Changes to an antibody Fv against a DUF5615 domain protein

The target was a DUF5615 domain-containing protein from unclassified Chloroflexota, possibly one domain of a longer chain. The site lay mainly between residues 93 and 112, spanning helix, loop and strand, with the loop at residues 64 and 65 alongside. All structures and binding effects described here were computed, and none was measured in a laboratory.

Target sequence: MRLLVDEALASDELMARLRTAGHHVETTEKGVLDAAVWRYAQETELTVLTGNAGDFMAEAQRTPDHHGLLVVYGERDPVKRMRAADIAGAVEHVREVCGEVLRGARLALNEWRHPPDA

Starting Fv: VH: QVQLVQSGAEVKKPGASVKVSCKASGYTIDNYFLSWVRQAPGQGIEWMGWILDVYGGINYAQKVQGRVTMTTDRSTSTAYMDLRSLRSDDTAVYYCARGGNNPKHPLEPDIGMGVWGQGTTVTVSS VL: DVVMTQSPLSLPVTLGQPASISCRSSQSLLESNGNIYLNWFQQRPGQSPRRLIYKVSNRDSGVPDRFSGSGSGTDFTLKISRVEAEDVGFYYCMQIYGMRATFGGGTKVEIK

The two are predicted to dock like this:
Amino acid sequence: MRLLVDEALASDELMARLRTAGHHVETTEKGVLDAAVWRYAQETELTVLTGNAGDFMAEAQRTPDHHGLLVVYGERDPVKRMRAADIAGAVEHVREVCGEVLRGARLALNEWRHPPDA
Amino acid sequence: QVQLVQSGAEVKKPGASVKVSCKASGYTIDNYFLSWVRQAPGQGIEWMGWILDVYGGINYAQKVQGRVTMTTDRSTSTAYMDLRSLRSDDTAVYYCARGGNNPKHPLEPDIGMGVWGQGTTVTVSS
Amino acid sequence: DVVMTQSPLSLPVTLGQPASISCRSSQSLLESNGNIYLNWFQQRPGQSPRRLIYKVSNRDSGVPDRFSGSGSGTDFTLKISRVEAEDVGFYYCMQIYGMRATFGGGTKVEIK
């Protein structure tokens, strides 16, 4: 997939795992406004991967034909928290089920850790 | 056997809202893509969007973005489509449709609408 | 969104004769995984639509073998080898690209 990983989520481990899986992966510098990040993603056809859904939900509503929004939500239980390996695995699961292009779709990656029941 | 049973016909005035229900039996509603479409009298079929509840997935068609909300209730195995700020050109038969099973590719995305509800007529008139 | 142009709009046919319905997309429907998600639906008078064909050429369970689908890129065809009285109704193609769907305008099949 072609991904723009939000700076706050973009660890070295996550970026390496995504690139090893064959994804095109970009990130932004600290302090870039969410509106600018979103605009760049649409101009370059990147799917946004973020840990902060609130900042991008309004942008997605204003852009109904956007290039996809993947959200990692926080978990109260530390055992259930999404680590870099979990996030990369969930992205791979989305790619396998939904394909490379996600026009107008918003997905909660926490739910993609496990394959769906057949 | 898989079935989708929709709520009854509705008559509404412009500016009102309508909430159409779609009750699933024979499967778990939140594990499959569920699409909503509509068909105006004497017209073709228009896609309105899909929901994939267990995976937190949503997608709305551009024409209805901002006026539509799609939800599910797992406890009752029921999906809902809520369309607000109704206009006379929203008069249509509304269908829910589930993605079909593909035995060759059981995990591929299938918003291809293999199973359909019976339809719900919504009339918007002054 | 992808525009689907369907032809003809009306197709009067004689029983036992072949029928052919065309759909053309405004862009290639080829996904990066090599698949094309193009479906065909039948809507008999007074009924909900019924899927006949998925992924261009795969017949759904219970669909008679007189129905076949073909095509690639932007051009797709539904064929009925020998039209029967029960085939009267509307036929729609539907594309799925990037997880968004659009329908063709429909073709009315009637017995002449």

H: and L: mark the binder's heavy and light chains, each numbered sequentially. Residues without a prefix belong to the target.

Step 1. L:Glu31Arg replaced a CDR-L1 residue that had no stable target contact. The change was expected to enhance affinity and became the running best. The pose shifted, with the arginine lying against Glu96 and Cys98 and hydrogen-bonding to the Val97 backbone. A long, positive donor probably suited this acidic stretch better than another carboxylate.

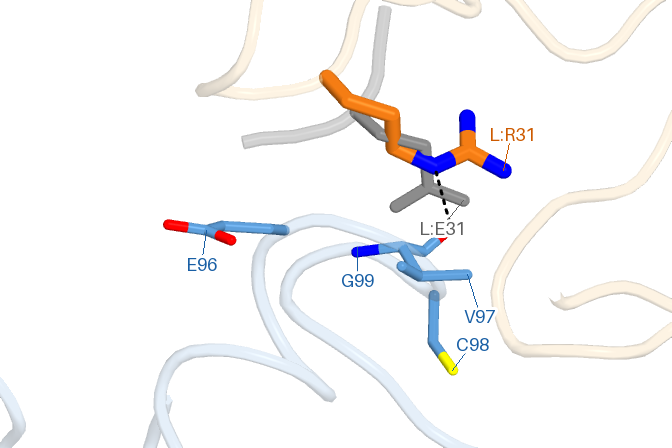
L:Glu31Arg near Glu96, Val97, Cys98 and Gly99, with the old binder laid onto the new pose (old side chain gray, new orange, target residues blue). Dashes in these pictures mark polar contacts in a single prediction; the text follows the consensus of the predictions, so the two can differ.

Step 2. H:Phe33Ile + L:Ser32Val altered CDR-H1 and CDR-L1 residues that grazed Trp112 and Glu96, respectively. The pair was expected to hurt and was dropped. L:Val32 rested against Glu96, but H:Ile33 made no lasting contact, and H:Tyr55 lost its hydrogen bonds to Tyr73 and Glu75. Those indirect losses may have outweighed the added packing.

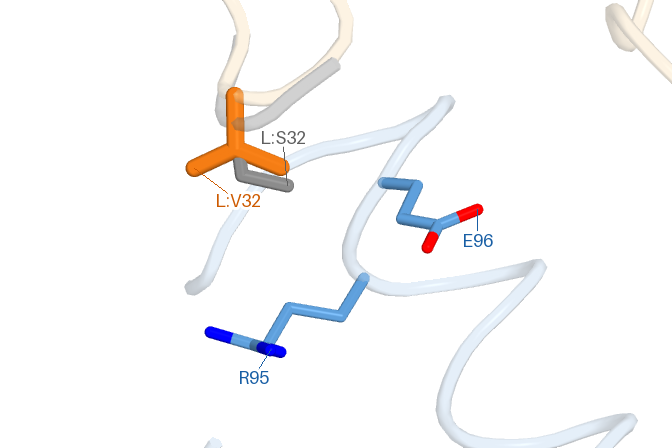
L:Ser32Val beside Arg95 and Glu96.

Step 3. H:Ile58Gln + H:Pro103His + L:Tyr97Lys involved three contacting residues. The isoleucine lay against Arg106 and paired with its backbone, the proline met Glu111, and the tyrosine touched Gly99 and bonded to the Glu100 backbone. A large drop in affinity was predicted, and the set was discarded. The complex could not be modelled reliably, so the responsible change remained unknown.

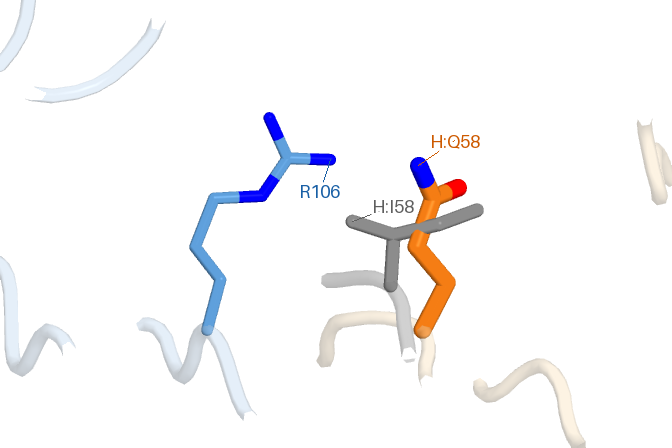
H:Ile58Gln with Arg106.

Step 4. L:Arg31Lys + L:Gly98Val + L:Arg100Glu changed the arginine at Glu96 to Cys98, a CDR-L3 glycine paired with the Cys98 backbone, and an arginine that lay along Arg103 and bonded to its backbone. Together they were expected to reduce affinity sharply and were not kept. No dependable pose emerged. Glutamate cannot donate arginine's side-chain hydrogen bonds, which offered one possible explanation.

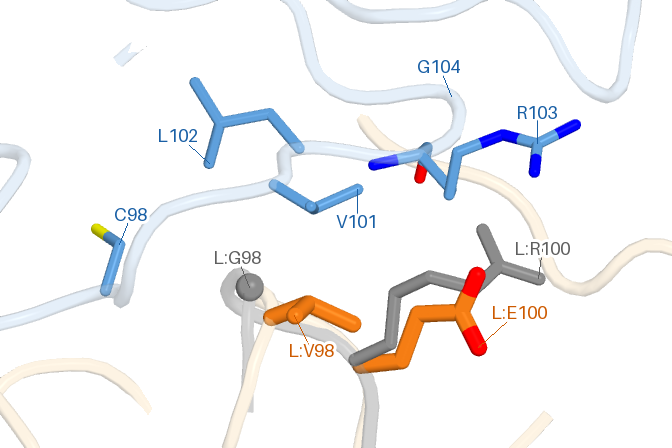
L:Gly98Val and L:Arg100Glu laid onto the earlier pose, near Cys98 and Val101 to Gly104.

Step 5. H:Val54Ile + L:Tyr37Phe added a carbon to a residue that brushed Glu111 and removed the hydroxyl from a ring resting on Val97. The pair was expected to hurt badly and was set aside. The binding mode became uncertain, and the earlier contacts did not explain so large an effect.

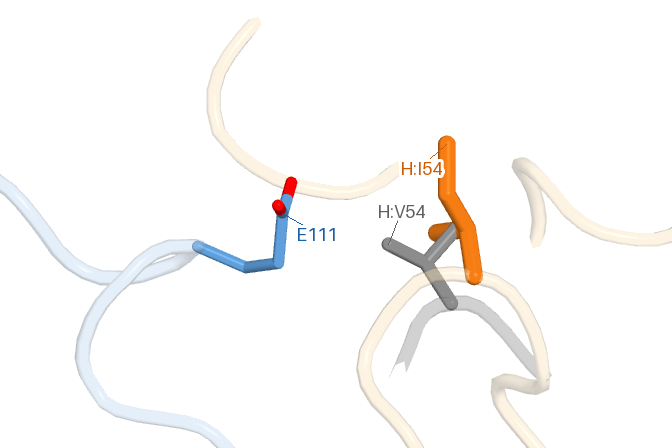
H:Val54Ile laid onto the earlier pose, beside Glu111.

Step 6. H:Tyr55Lys + L:Gly98Asp replaced the glycine paired with Cys98 and a CDR-H2 tyrosine that touched Tyr73, Ala108, Asn110 and Glu111, with hydrogen bonds to Tyr73 and Glu75. The pair was expected to enhance affinity greatly and became the running best. In a shifted pose, H:Lys55 paired backbones with Ala108, bonded to the Glu111 backbone and lay against Glu111 and Trp112. L:Asp98 met Val101 and Arg103, pairing with the latter's backbone. Each new charge sat near an opposite one, which may have helped, although neither change was tested alone.

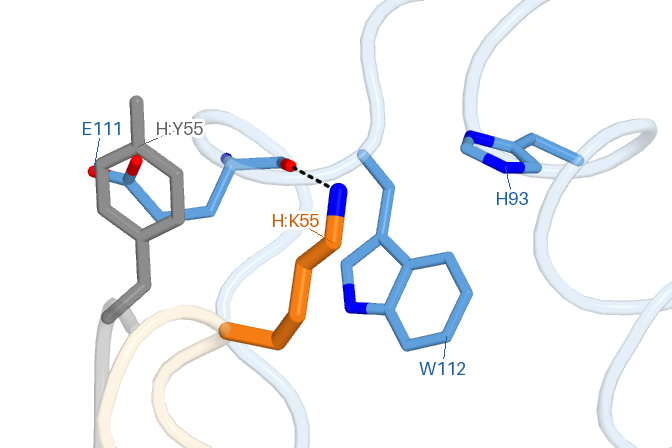
H:Tyr55Lys with His93, Glu111 and Trp112, the old binder laid onto the new pose.

Step 7. H:Val54Lys + H:Asp110Glu changed the valine at the fringe of Glu111 and a CDR-H3 residue with no persistent contact. Predicted affinity was essentially unchanged, and the running best stood. H:Lys54 only skimmed Glu111 and H:Glu110 stayed clear of the target, consistent with peripheral roles.

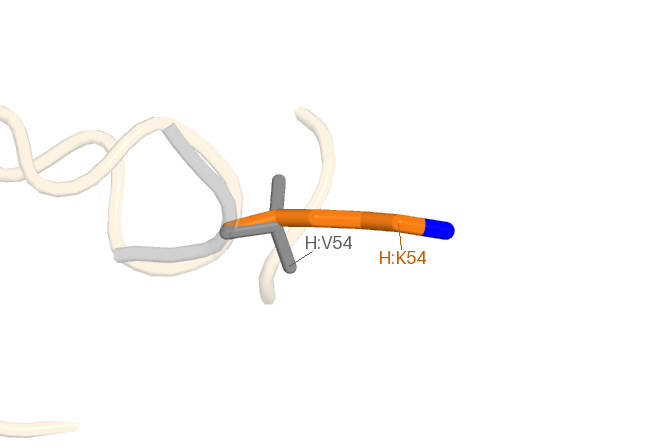
H:Val54Lys, with no target residue close enough to draw.

Step 8. H:Thr28Ser + H:Val54Lys + H:Pro109Leu covered a non-contacting CDR-H1 threonine, the same valine, and a CDR-H3 proline resting on Val97. The set was expected to help and became the running best. H:Ser28 made no contact, while H:Lys54 and H:Leu109 only brushed Glu111 and Val97, respectively. Removing proline may have relaxed the loop, but the contacts did not account for the gain.

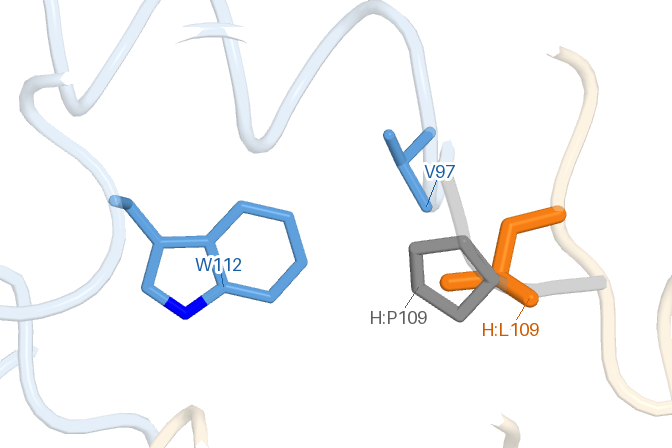
H:Pro109Leu near Val97 and Trp112.

Step 9. H:Phe33Asp + L:Arg100Gly removed a ring that now grazed Val97 and Cys98, and the arginine that lay on Arg103 and bonded to the Pro64 backbone. Affinity was expected to fall steeply, so neither was retained. No trustworthy pose was found. Losing the arginine's reach, or placing a charge near nonpolar residues, could have been responsible.

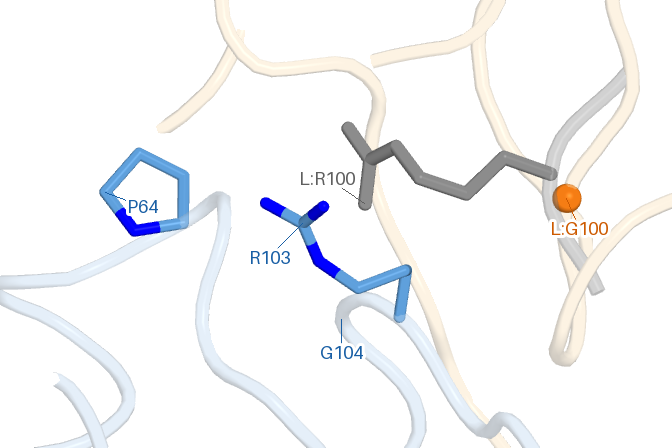
L:Arg100Gly laid onto the earlier pose, near Pro64, Arg103 and Gly104.

Step 10. H:Asn31Glu + L:Tyr37Met changed CDR-H1 and CDR-L1 residues that had no stable contact in this pose. The pair was expected to enhance affinity and became the running best. Neither new side chain engaged the target, leaving the gain unexplained by contacts.

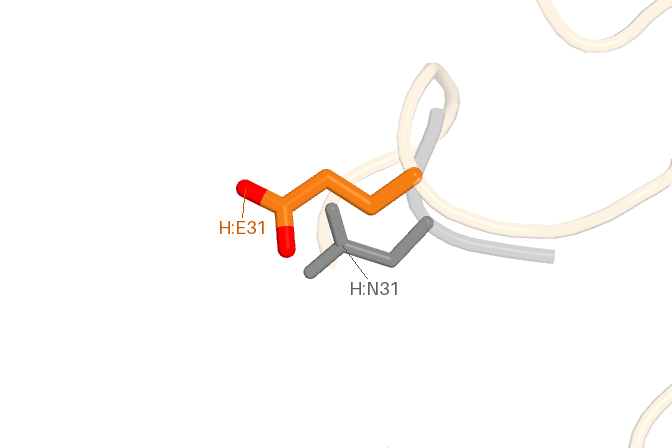
H:Asn31Glu, with no target residue near enough to show.

Step 11. H:Leu52Tyr + L:Arg100Asp replaced a CDR-H2 leucine resting on Trp112 and the arginine bonded to the Pro64 and Arg103 backbones. This was expected to hurt severely and was rejected. The Fv could not be placed with confidence. As in steps 4 and 9, losing L:Arg100 was a plausible cause, though the larger ring might also have crowded Trp112.

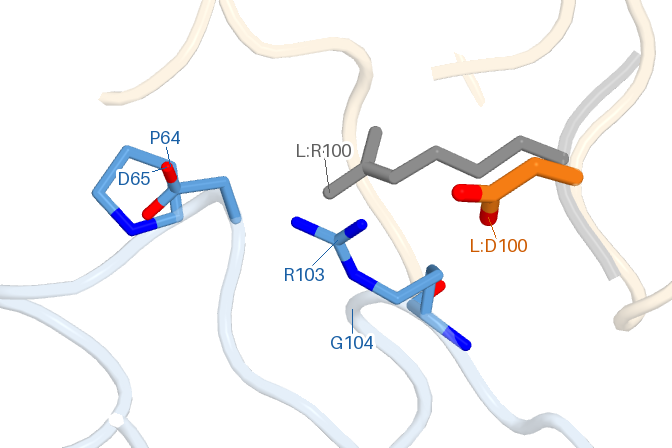
L:Arg100Asp laid onto the earlier pose, near Pro64, Asp65, Arg103 and Gly104.

Step 12. H:Leu52Ile + H:Lys55Tyr + L:Arg31Asp altered the leucine on Trp112, the lysine at Ala108, Glu111 and Trp112, and the arginine now bonded to the Val97 and Cys98 backbones. The set was expected to reduce affinity and was dropped. H:Ile52 and L:Asp31 lost hold of the target. H:Tyr55 kept the Ala108 pairing and the packing, but lacked the bond to Glu111. New bonds from L:Asn33 to Arg95 apparently did not compensate.

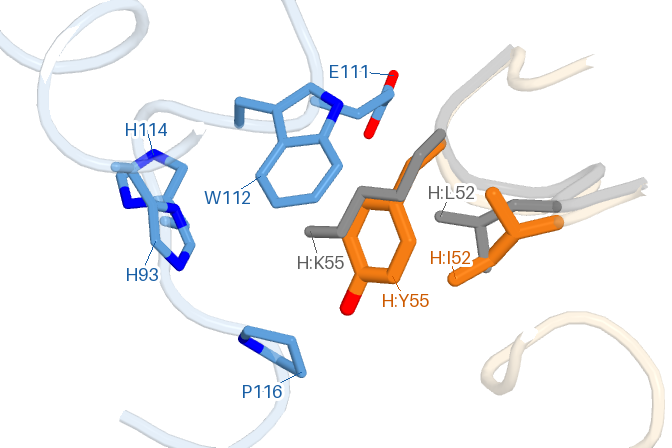
H:Lys55Tyr and H:Leu52Ile near His93, Glu111, Trp112, His114 and Pro116.

Step 13. H:Phe33Tyr + H:Asn59Phe changed the ring grazing Val97 and Cys98, and a CDR-H2 asparagine that bonded to the Arg103 backbone and lay against Gly104 and Ala105. A large loss of affinity was predicted, and the running best stayed. The Fv adopted a different pose, with H:Tyr33 out of contact and H:Phe59 against Cys98 and Ala105. Phenylalanine could not supply the amide's hydrogen bond, which probably contributed.

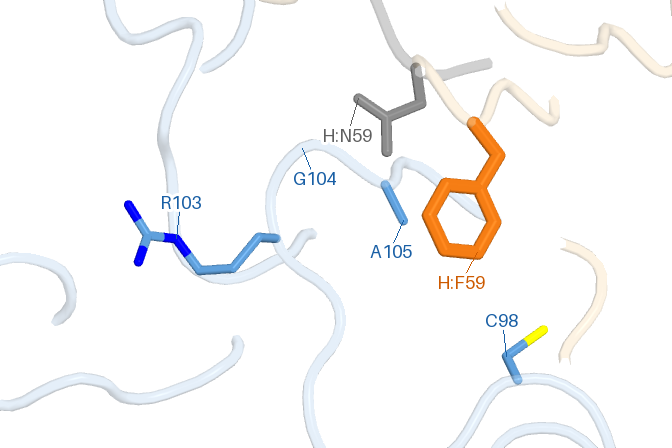
H:Asn59Phe with Cys98, Arg103, Gly104 and Ala105.

Step 14. H:Gly56Asn + H:Gly57Asn added side chains to two CDR-H2 glycines that skimmed the strand around Arg106 and Leu107. The pair was expected to hurt considerably and was not adopted. Both asparagines bonded to Ala108 and Glu111, but H:Lys55 lost its bonds to those residues, and H:Asp53 came near the like-charged Glu111. The new contacts seemed to come at the expense of a better loop arrangement.

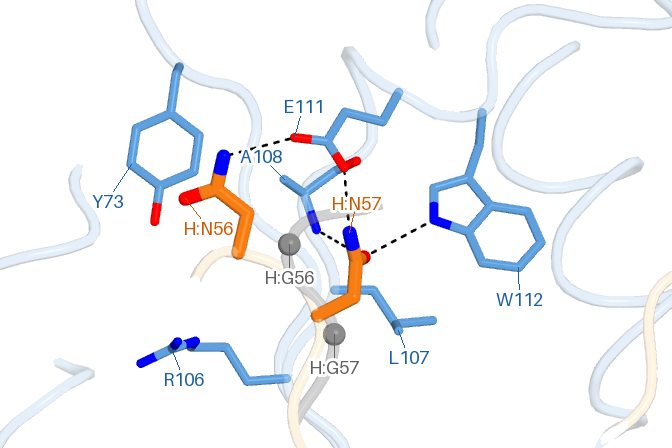
H:Gly57Asn and H:Gly56Asn among Tyr73, Arg106 to Ala108, Glu111 and Trp112.

Step 15. H:Asn59Ser + L:Arg31Met replaced the residues bonded to the backbone at Arg103 and at Val97 and Cys98, respectively. The pair was expected to reduce affinity markedly and was discarded. The shorter H:Ser59 bonded to the Gly104 backbone instead, and L:Met31 only brushed Cys98 and Gly99. Methionine offered length without a hydrogen-bond donor, so both anchors were probably weakened.

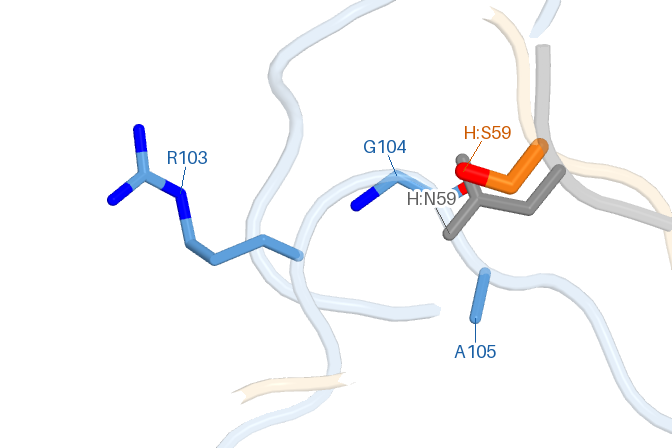
H:Asn59Ser beside Arg103, Gly104 and Ala105.

The best design overall came from step 10. It had a confidently modelled interface and was expected to bind far more strongly than the start. It carried H:Thr28Ser + H:Asn31Glu + H:Val54Lys + H:Tyr55Lys + H:Pro109Leu + L:Glu31Arg + L:Tyr37Met + L:Gly98Asp.

Final Fv: VH: QVQLVQSGAEVKKPGASVKVSCKASGYSIDEYFLSWVRQAPGQGIEWMGWILDKKGGINYAQKVQGRVTMTTDRSTSTAYMDLRSLRSDDTAVYYCARGGNNPKHPLELDIGMGVWGQGTTVTVSS VL: DVVMTQSPLSLPVTLGQPASISCRSSQSLLRSNGNIMLNWFQQRPGQSPRRLIYKVSNRDSGVPDRFSGSGSGTDFTLKISRVEAEDVGFYYCMQIYDMRATFGGGTKVEIK

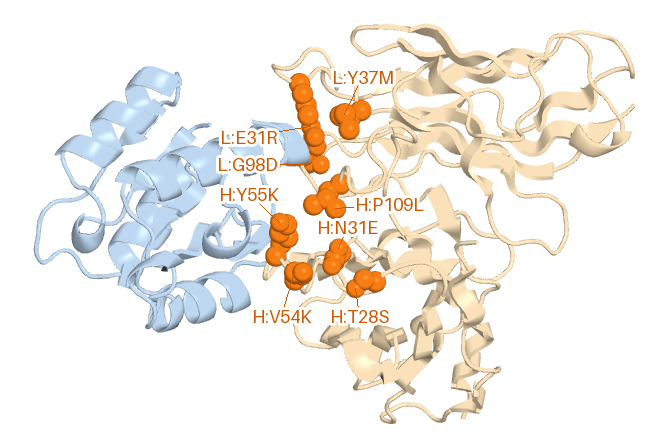
The whole final complex, target pale blue and binder pale orange, with side chains that differ from the start as orange spheres.

The predictions favored a binder that satisfied the target's exposed backbone. On the light chain, that meant long, positive donors: L:Arg31 at Val97 and Cys98, and L:Arg100 at Pro64 and Arg103, with L:Asp98 beside Arg103. On the heavy chain, it meant the amide of H:Asn59 at Arg103, backbone pairing from H:Ile58 to Arg106, and H:Lys55 at Ala108 and Glu111. Nonpolar packing completed the interface, with H:Trp50 on Ala105, H:Leu52 on Trp112, H:Leu109 on Val97, L:Tyr97 on Val101, and L:Met99 on Cys98 and Leu102.

The predictions argued against acids at L:31, replacing L:Arg100 or H:Asn59, and filling in H:Gly56 and H:Gly57 together. Variants altering H:Phe33 or H:Leu52 also fared worse. Only L:Glu31Arg was tested alone, so the other preferences remained inferences from combined changes.